Tuning an antibody Fv against a type VI secretion Vgr protein

The target was a Vgr family protein from the pseudomallei group of bacteria, possibly just one domain of it. Proteins of this family form the spike of the type VI secretion system.

Target sequence: GVITGTIASSGGWKDPYLNGQGEYIVDLHLDRDTRAPGLQSCPMRLAKPFAGPNQTGFHFGLVEGTVVGVSFLWGCVDLPFISHVLHTAQHTDPIVAGIPWVTRNTIRTRSNNTVELDDREGQEHIKVATEHGKTQLNLGYTVGRDQRLRGEGFELRTDDRGHVRAGGGLLVSSDRQEKAIGQSSDTRPMT

Starting Fv, heavy and light chains: VH: EVQLVESGGGLVQPGGSLRLSCAASGYTFNDYYMNWVRQAPGKGLEWVGDIYFQDGDKNYNQNFKDRFTISRDKSKNTAYLQMNSLRAEDTAVYYCAREDEDPFDNSYILYWGQGTLVTVSS VL: DIQMTQSPSSLSASVGDRVTITCRASESISYKGNNALNWFQQKPGKAPKLLIYSASFLQSGVPSRFSGSGSGTDFTLTISSLQPEDFATYYCHQLLLTSSAFGQGTKVEIK

Structure prediction before any mutation:
Amino acid sequence: GVITGTIASSGGWKDPYLNGQGEYIVDLHLDRDTRAPGLQSCPMRLAKPFAGPNQTGFHFGLVEGTVVGVSFLWGCVDLPFISHVLHTAQHTDPIVAGIPWVTRNTIRTRSNNTVELDDREGQEHIKVATEHGKTQLNLGYTVGRDQRLRGEGFELRTDDRGHVRAGGGLLVSSDRQEKAIGQSSDTRPMT
Amino acid sequence: EVQLVESGGGLVQPGGSLRLSCAASGYTFNDYYMNWVRQAPGKGLEWVGDIYFQDGDKNYNQNFKDRFTISRDKSKNTAYLQMNSLRAEDTAVYYCAREDEDPFDNSYILYWGQGTLVTVSS
Amino acid sequence: DIQMTQSPSSLSASVGDRVTITCRASESISYKGNNALNWFQQKPGKAPKLLIYSASFLQSGVPSRFSGSGSGTDFTLTISSLQPEDFATYYCHQLLLTSSAFGQGTKVEIK
Repeated sequence: GVITGTIASSGGWKDPYLNGQGEYIVDLHLDRDTRAPGLQSCPMRLAKPFAGPNQTGFHFGLVEGTVVGVSFLWGCVDLPFISHVLHTAQHTDPIVAGIPWVTRNTIRTRSNNTVELDDREGQEHIKVATEHGKTQLNLGYTVGRDQRLRGEGFELRTDDRGHVRAGGGLLVSSDRQEKAIGQSSDTRPMT
Repeated sequence: EVQLVESGGGLVQPGGSLRLSCAASGYTFNDYYMNWVRQAPGKGLEWVGDIYFQDGDKNYNQNFKDRFTISRDKSKNTAYLQMNSLRAEDTAVYYCAREDEDPFDNSYILYWGQGTLVTVSS
Repeated sequence: DIQMTQSPSSLSASVGDRVTITCRASESISYKGNNALNWFQQKPGKAPKLLIYSASFLQSGVPSRFSGSGSGTDFTLTISSLQPEDFATYYCHQLLLTSSAFGQGTKVEIK
């Protein structure tokens, strides 16, 4: 079985808090009324979809208050690890039935950084976006308010400055520019 | 930085007409809604309507639909509110306000102008 | 048209108090995963300032003592520890599809 716990920190930090070994402190949800809460705290690692050598892996930090599932290696109570991360009524899911589109495969972090891969037939799109400068890469069937179509193709947009740089050269072309001044087959860098 | 500046407010007689302008600067995109919101002296906020700059699609508060017209000029990055058949109860500060969206496509009004006063009296 | 009703219309409070303002929509304002409810603060002679969007998301630069909750038709703005600069009028606002509406406002006054 899996027991549950809650991610804790020593000071009510809003950011993820990990110790020097990359462990979280978990307050275990044990059904024993005489136990003091602090006696239920355990440091443990989060099991991840990928953990590789040389600081490679798959990491999304957990904040205080996150509900987790805890398991034990070989059933040994000395070897706990976080096996699951759970949404609750207080920490609601980003995708529910029909709201937003259930075809939306999504990564959404605390600061609203978003990666979206939507499989809705005929309206497929990809978004990589951040709140900072409202900077976005949109591909395919781009939607806005009320899932209204606002564009098709690709868009890279920001309220801040943009910079396009290619050390080996850059070609920008379209059918509307093939008759512009200069040679249409010229691949010289745009600088 | 995004800036919105309303103009065209002033004193007008009942039954008259007035056109308000909202000049936007600090961005070049057309993929946003611009809203008109008014506030009578000592009263709350009242939504008048909006316009999507890209295609000119408009929505109105039903109370104003027959007398007020929203338009825009993309080349000037400017929205307009044409007010006709003005009444004393139309006396208010008129704000323009631009929507923004978060990365998850949630929309909300974020940027406001300072407002322009319209007074309807003889 | 969706009507928005705020409660209370005014309140008096002291610095440090916990303040709760409620907003009720005449019909559900949830659509395609959005609770289309925003909260604004307005001080006399100033334009409104966004505090909370989509019911519970804190706008950048807004102090963490502000929080929002609710879904469907019933929504709440909470100020956990009122500060001197928080004495203002607060408005809820719905933005759904082709319509928009503000609540009538809640004036928060110093006691």

The site was a stretch of strands and loops rich in basic residues, including R104, R108, K127, K134, R145, R148 and R150, with acids such as E116 and E131 among them. The starting Fv met it mainly through acidic and aromatic residues of the heavy loops. Numbering runs sequentially along each chain, and antibody residues are labelled heavy or light. All structures and outcomes here were computed, and none was tested by experiment.

The first mutant combined heavy F29N and heavy E99N, and as a result predicted affinity fell. Heavy F29 had only grazed target R157 and D159, whereas heavy E99 had formed a salt bridge with target R145. The mutant could not be placed reliably on the target. Losing that charge pair was a plausible cause, but so was losing an aromatic ring that may have supported CDR-H1.

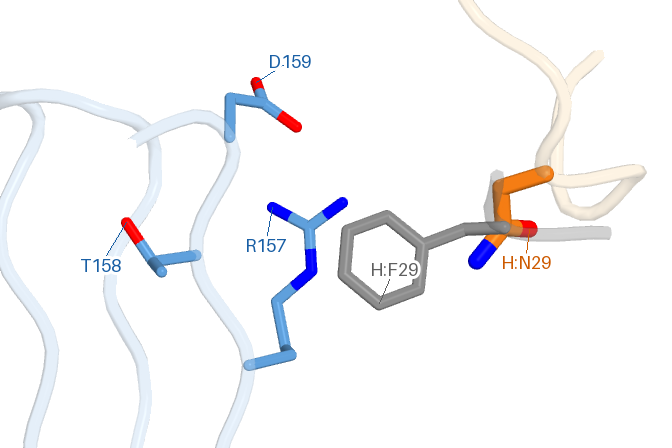
Heavy F29N beside target R157, T158 and D159, with the old side chain gray, the new one orange and the target's residues blue. Here and below, any dashes link polar atoms that lie close in one sampled model; the description keeps to bonds found in a majority of the models.

After heavy Y33S and heavy P103L, the Fv was predicted to bind more loosely than the starting design. Heavy Y33 had rested on target R145 and hydrogen-bonded to R148, while heavy P103 had lain against target N112, A129, T130 and E131. Again no dependable complex emerged. Serine may have been too short to reach the arginines, or leucine too bulky for its space.

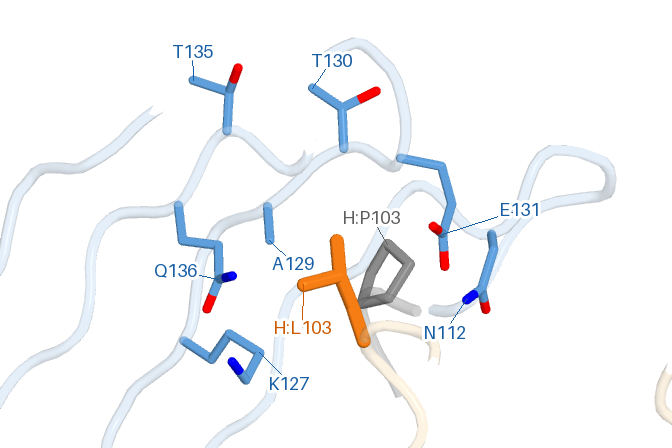
Heavy P103L with target N112, K127, A129, T130, E131, T135 and Q136.

Following heavy P103V alone, predicted binding was greatly enhanced. In this CDR-H3 position valine kept the proline's contacts, extended them to target K134 and Q136, and made backbone hydrogen bonds to target K127 and E131. Proline has no amide hydrogen and restricts the backbone, so removing it probably let the loop settle against the target. Although salt bridges from heavy D31 and D102 disappeared, this mutant became the current lead.

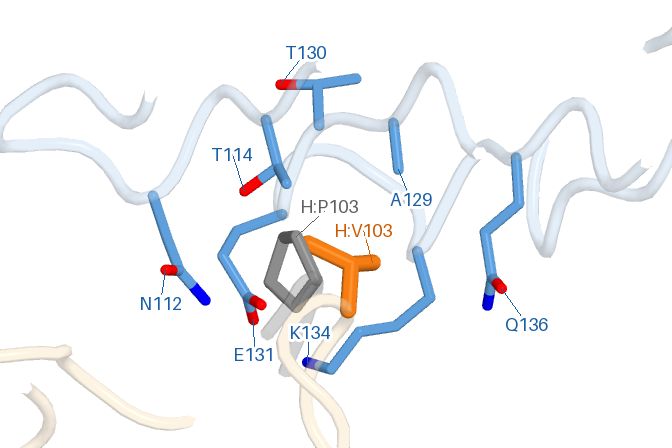
Heavy P103V with target N112, T114, A129, T130, E131, K134 and Q136.

For light S30Q with light N34Y, both in CDR-L1, the computed consequence was a loss in binding. The longer glutamine gained a hydrogen bond to target T92, but the tyrosine only brushed target R108, against which the asparagine had sat snugly. The new bond may not have repaid that looser fit, and the pair was dropped.

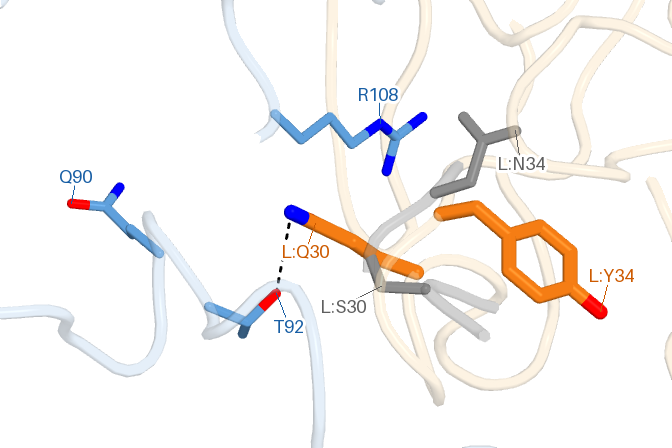
Light N34Y and light S30Q with target Q90, T92 and R108.

As a result of heavy F104L and light K32H, predicted affinity dropped below that of the current lead. Heavy F104 had covered target T106, R108 and T114; leucine gave up T106 and touched N112 instead. The histidine found a hydrogen bond to the backbone of target I99, but heavy D105 lost its salt bridge to target R104. A flat ring may suit this strand surface better, though the replacements were not tested apart.

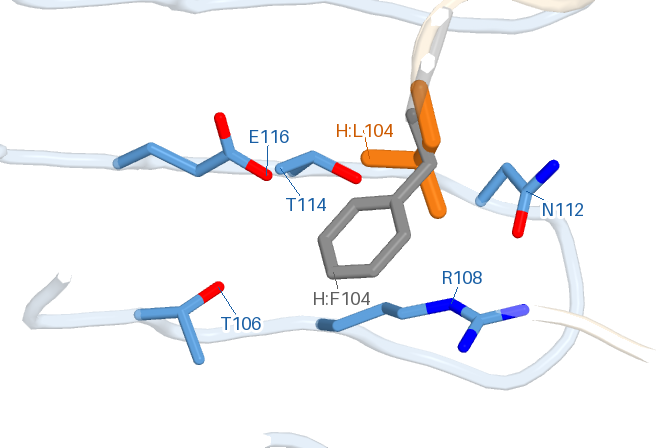
Heavy F104L with target T106, R108, N112, T114 and E116.

After heavy S107E and light L95D, the Fv was expected to bind far more loosely. Both original residues had been at the fringe of target R145, and the mutant had no reliable bound arrangement. Acids beside an arginine look attractive, but heavy D50 and E99 already served this one. More carboxylates may have crowded and repelled each other.

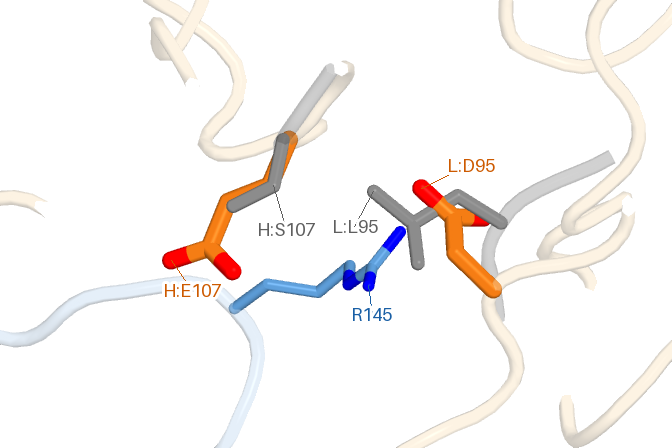
Heavy S107E and light L95D with target R145.

Following heavy V103A and heavy S107A, modelled binding improved. Heavy A103 no longer reached target K134 or Q136, yet stayed against N112, A129 and T130 and kept the backbone bond to E131. Heavy A107 settled onto target R145, which the serine had hardly met, and heavy Y52 gained a hydrogen bond to the backbone of target L149. Small nonpolar side chains seemed to let the loop seat well, and the pair was carried forward as the current lead.

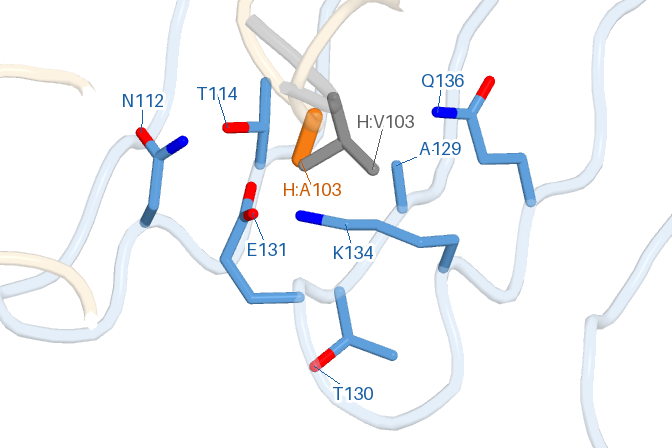
Heavy V103A with target N112, T114, A129, T130, E131, K134 and Q136.

Heavy F104E with light Y53S brought a predicted loss in binding. The glutamate formed a salt bridge with target R108 and a hydrogen bond to T114, but it abandoned the ring's packing on R104 and T106 and sat near the like charge of target E116. In the framework, light Y53 had hydrogen-bonded to target E131 and K134, whereas serine made no lasting contact. The new charge pair apparently could not compensate for removing both aromatic rings.

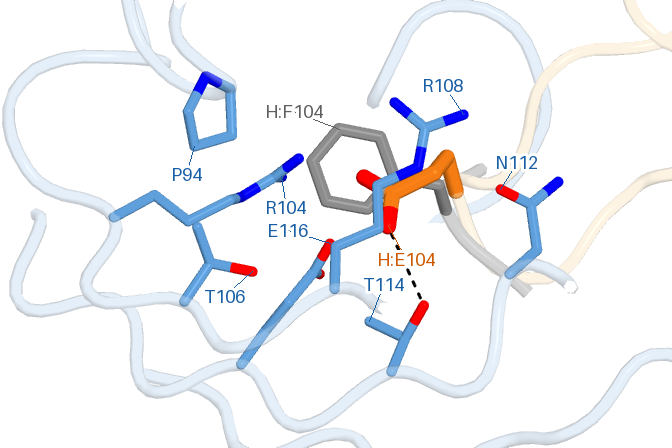
Heavy F104E with target P94, R104, T106, R108, N112, T114 and E116.

As a result of heavy D102N and heavy D105E, predicted affinity rose. Heavy D102 had hydrogen-bonded to target N112 but lay close to the acid E131; asparagine touched both only lightly and removed the charge conflict. The longer heavy E105 bridged to target R104 as well as K127, although E116 remained nearby. Farther off, heavy F29 came to rest on target G151 and E155, and heavy Y32 bonded to R150. Less repulsion, longer reach or both could explain the gain, and this mutant became the current lead.

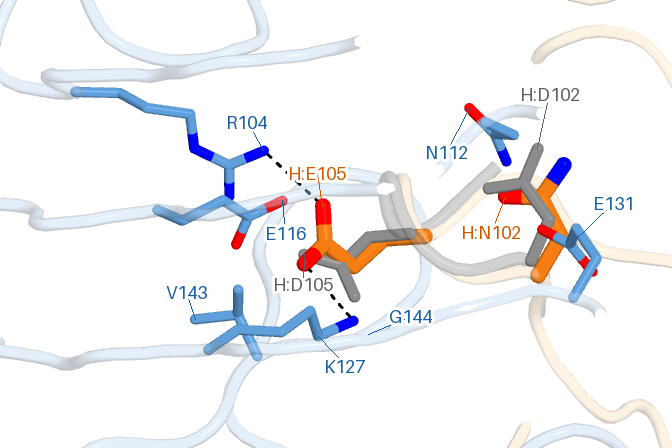
Heavy D105E and heavy D102N with target R104, N112, E116, K127, E131, V143 and G144.

After heavy A103V, which restored the valine, the Fv was predicted to bind more loosely. Valine touched more of the target, including K134 and Q136, but lacked the alanine's backbone bond to K127. Heavy F29 and D31 also lost contacts around target R150, G151 and E155. Valine had beaten proline, but in this setting its extra bulk probably shifted the Fv, and alanine stayed.

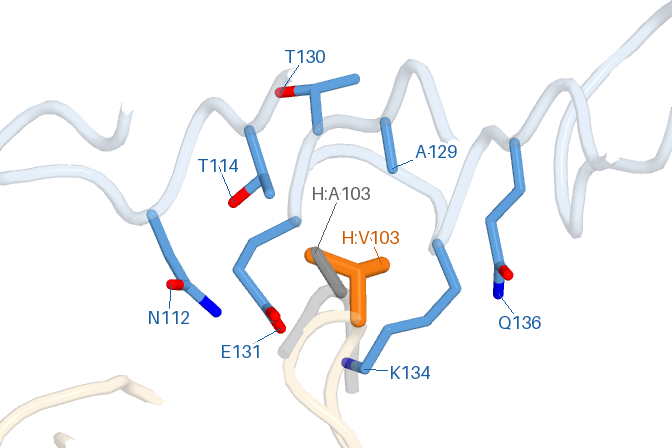
Heavy A103V with target N112, T114, A129, T130, E131, K134 and Q136.

Following heavy Y32Q and heavy A107G, predicted binding was sharply reduced. The tyrosine had both stacked against and hydrogen-bonded to target R150, while glutamine held no stable contact. Glycine lacked the methyl group that had leaned on target R145, and it may also have loosened CDR-H3. Each replacement thus stripped packing from an arginine, and either could have driven the loss.

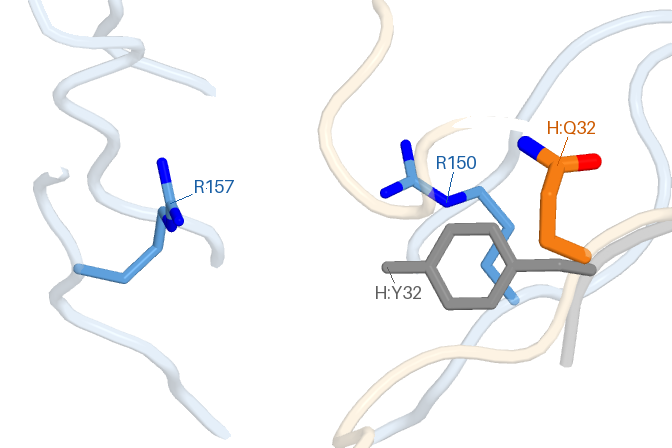
Heavy Y32Q with target R150 and R157.

For heavy D57G in CDR-H2, the computed consequence was weaker binding. The aspartate had lain along target R148 and formed a salt bridge with it; glycine scarcely made contact, and heavy Y33 lost its packing on the same arginine. This single replacement suggested that the acid helped hold R148 in place.

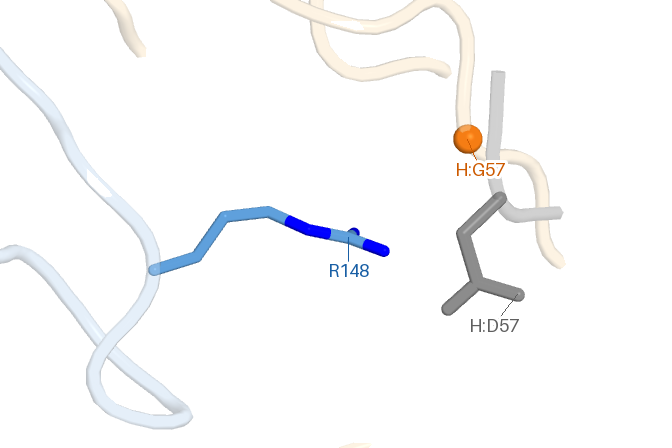
Heavy D57G with target R148.

As a result of light L96Y in CDR-L3, predicted affinity declined. Neither leucine nor tyrosine touched the target consistently, so direct contacts did not explain the result. Heavy F29 and D31 again lost contacts near target R150 and G151, hinting at an indirect shift in how the Fv sat.

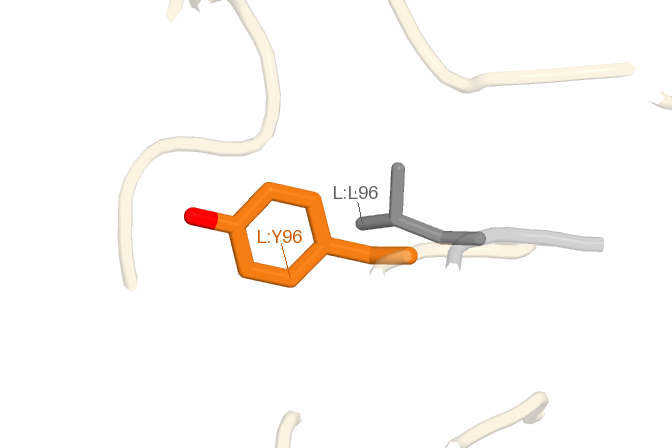
Light L96Y, with no target residue close enough to be drawn.

After heavy Q54N, the Fv was expected to bind about as before. The glutamine had made no persistent contact and the asparagine only skimmed target L149, so little was at stake at this edge of CDR-H2. The current lead was retained.

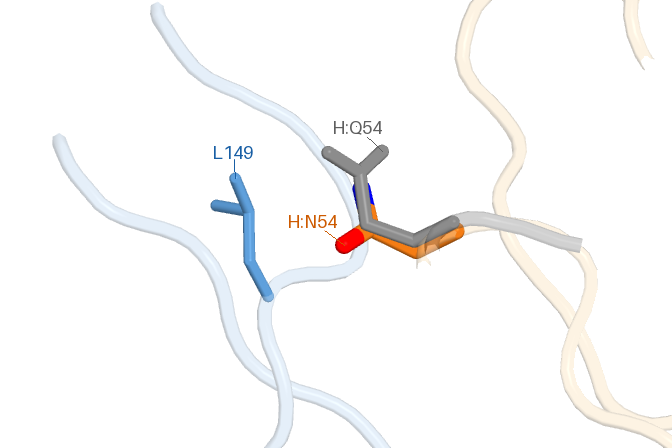
Heavy Q54N with target L149.

The best design overall therefore carried heavy D102N, P103A, D105E and S107A, all in CDR-H3, with the light chain unchanged. It was predicted to bind far better than the starting Fv, through a confidently modelled interface.

Final Fv: VH: EVQLVESGGGLVQPGGSLRLSCAASGYTFNDYYMNWVRQAPGKGLEWVGDIYFQDGDKNYNQNFKDRFTISRDKSKNTAYLQMNSLRAEDTAVYYCAREDENAFENAYILYWGQGTLVTVSS VL: DIQMTQSPSSLSASVGDRVTITCRASESISYKGNNALNWFQQKPGKAPKLLIYSASFLQSGVPSRFSGSGSGTDFTLTISSLQPEDFATYYCHQLLLTSSAFGQGTKVEIK

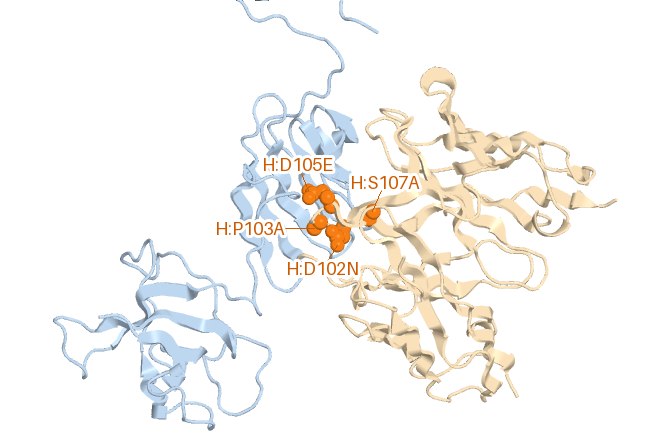
The whole final complex, with the target pale blue, the Fv pale orange and the side chains that differ from the start as orange spheres.

The predictions favored a binder that met the target's arginines with both acids and close packing. Target R145 took heavy D50 and E99, with heavy Y33 and a small heavy A107 against it. Target R148 took heavy D55 and D57 alongside heavy Y33 and Y52, and target R150 took heavy Y32 and E101. In CDR-H3, the favored pattern was a neutral residue at heavy 102, alanine with its backbone free to bond at 103, an aromatic ring at 104 over target R108 and T114, and an acid at 105 long enough to reach target R104 and K127. Light Y53 covered target E131 and K134.

The predictions argued against proline or bulk at heavy 103 and against removing the acid at heavy 57. Less certainly, because those replacements came in pairs, they also disfavored trading away interface aromatics, adding acids around target R145 and leaving an acid beside target E131. Extra contacts at one position were no guarantee of a predicted gain when the rest of the Fv lost its fit.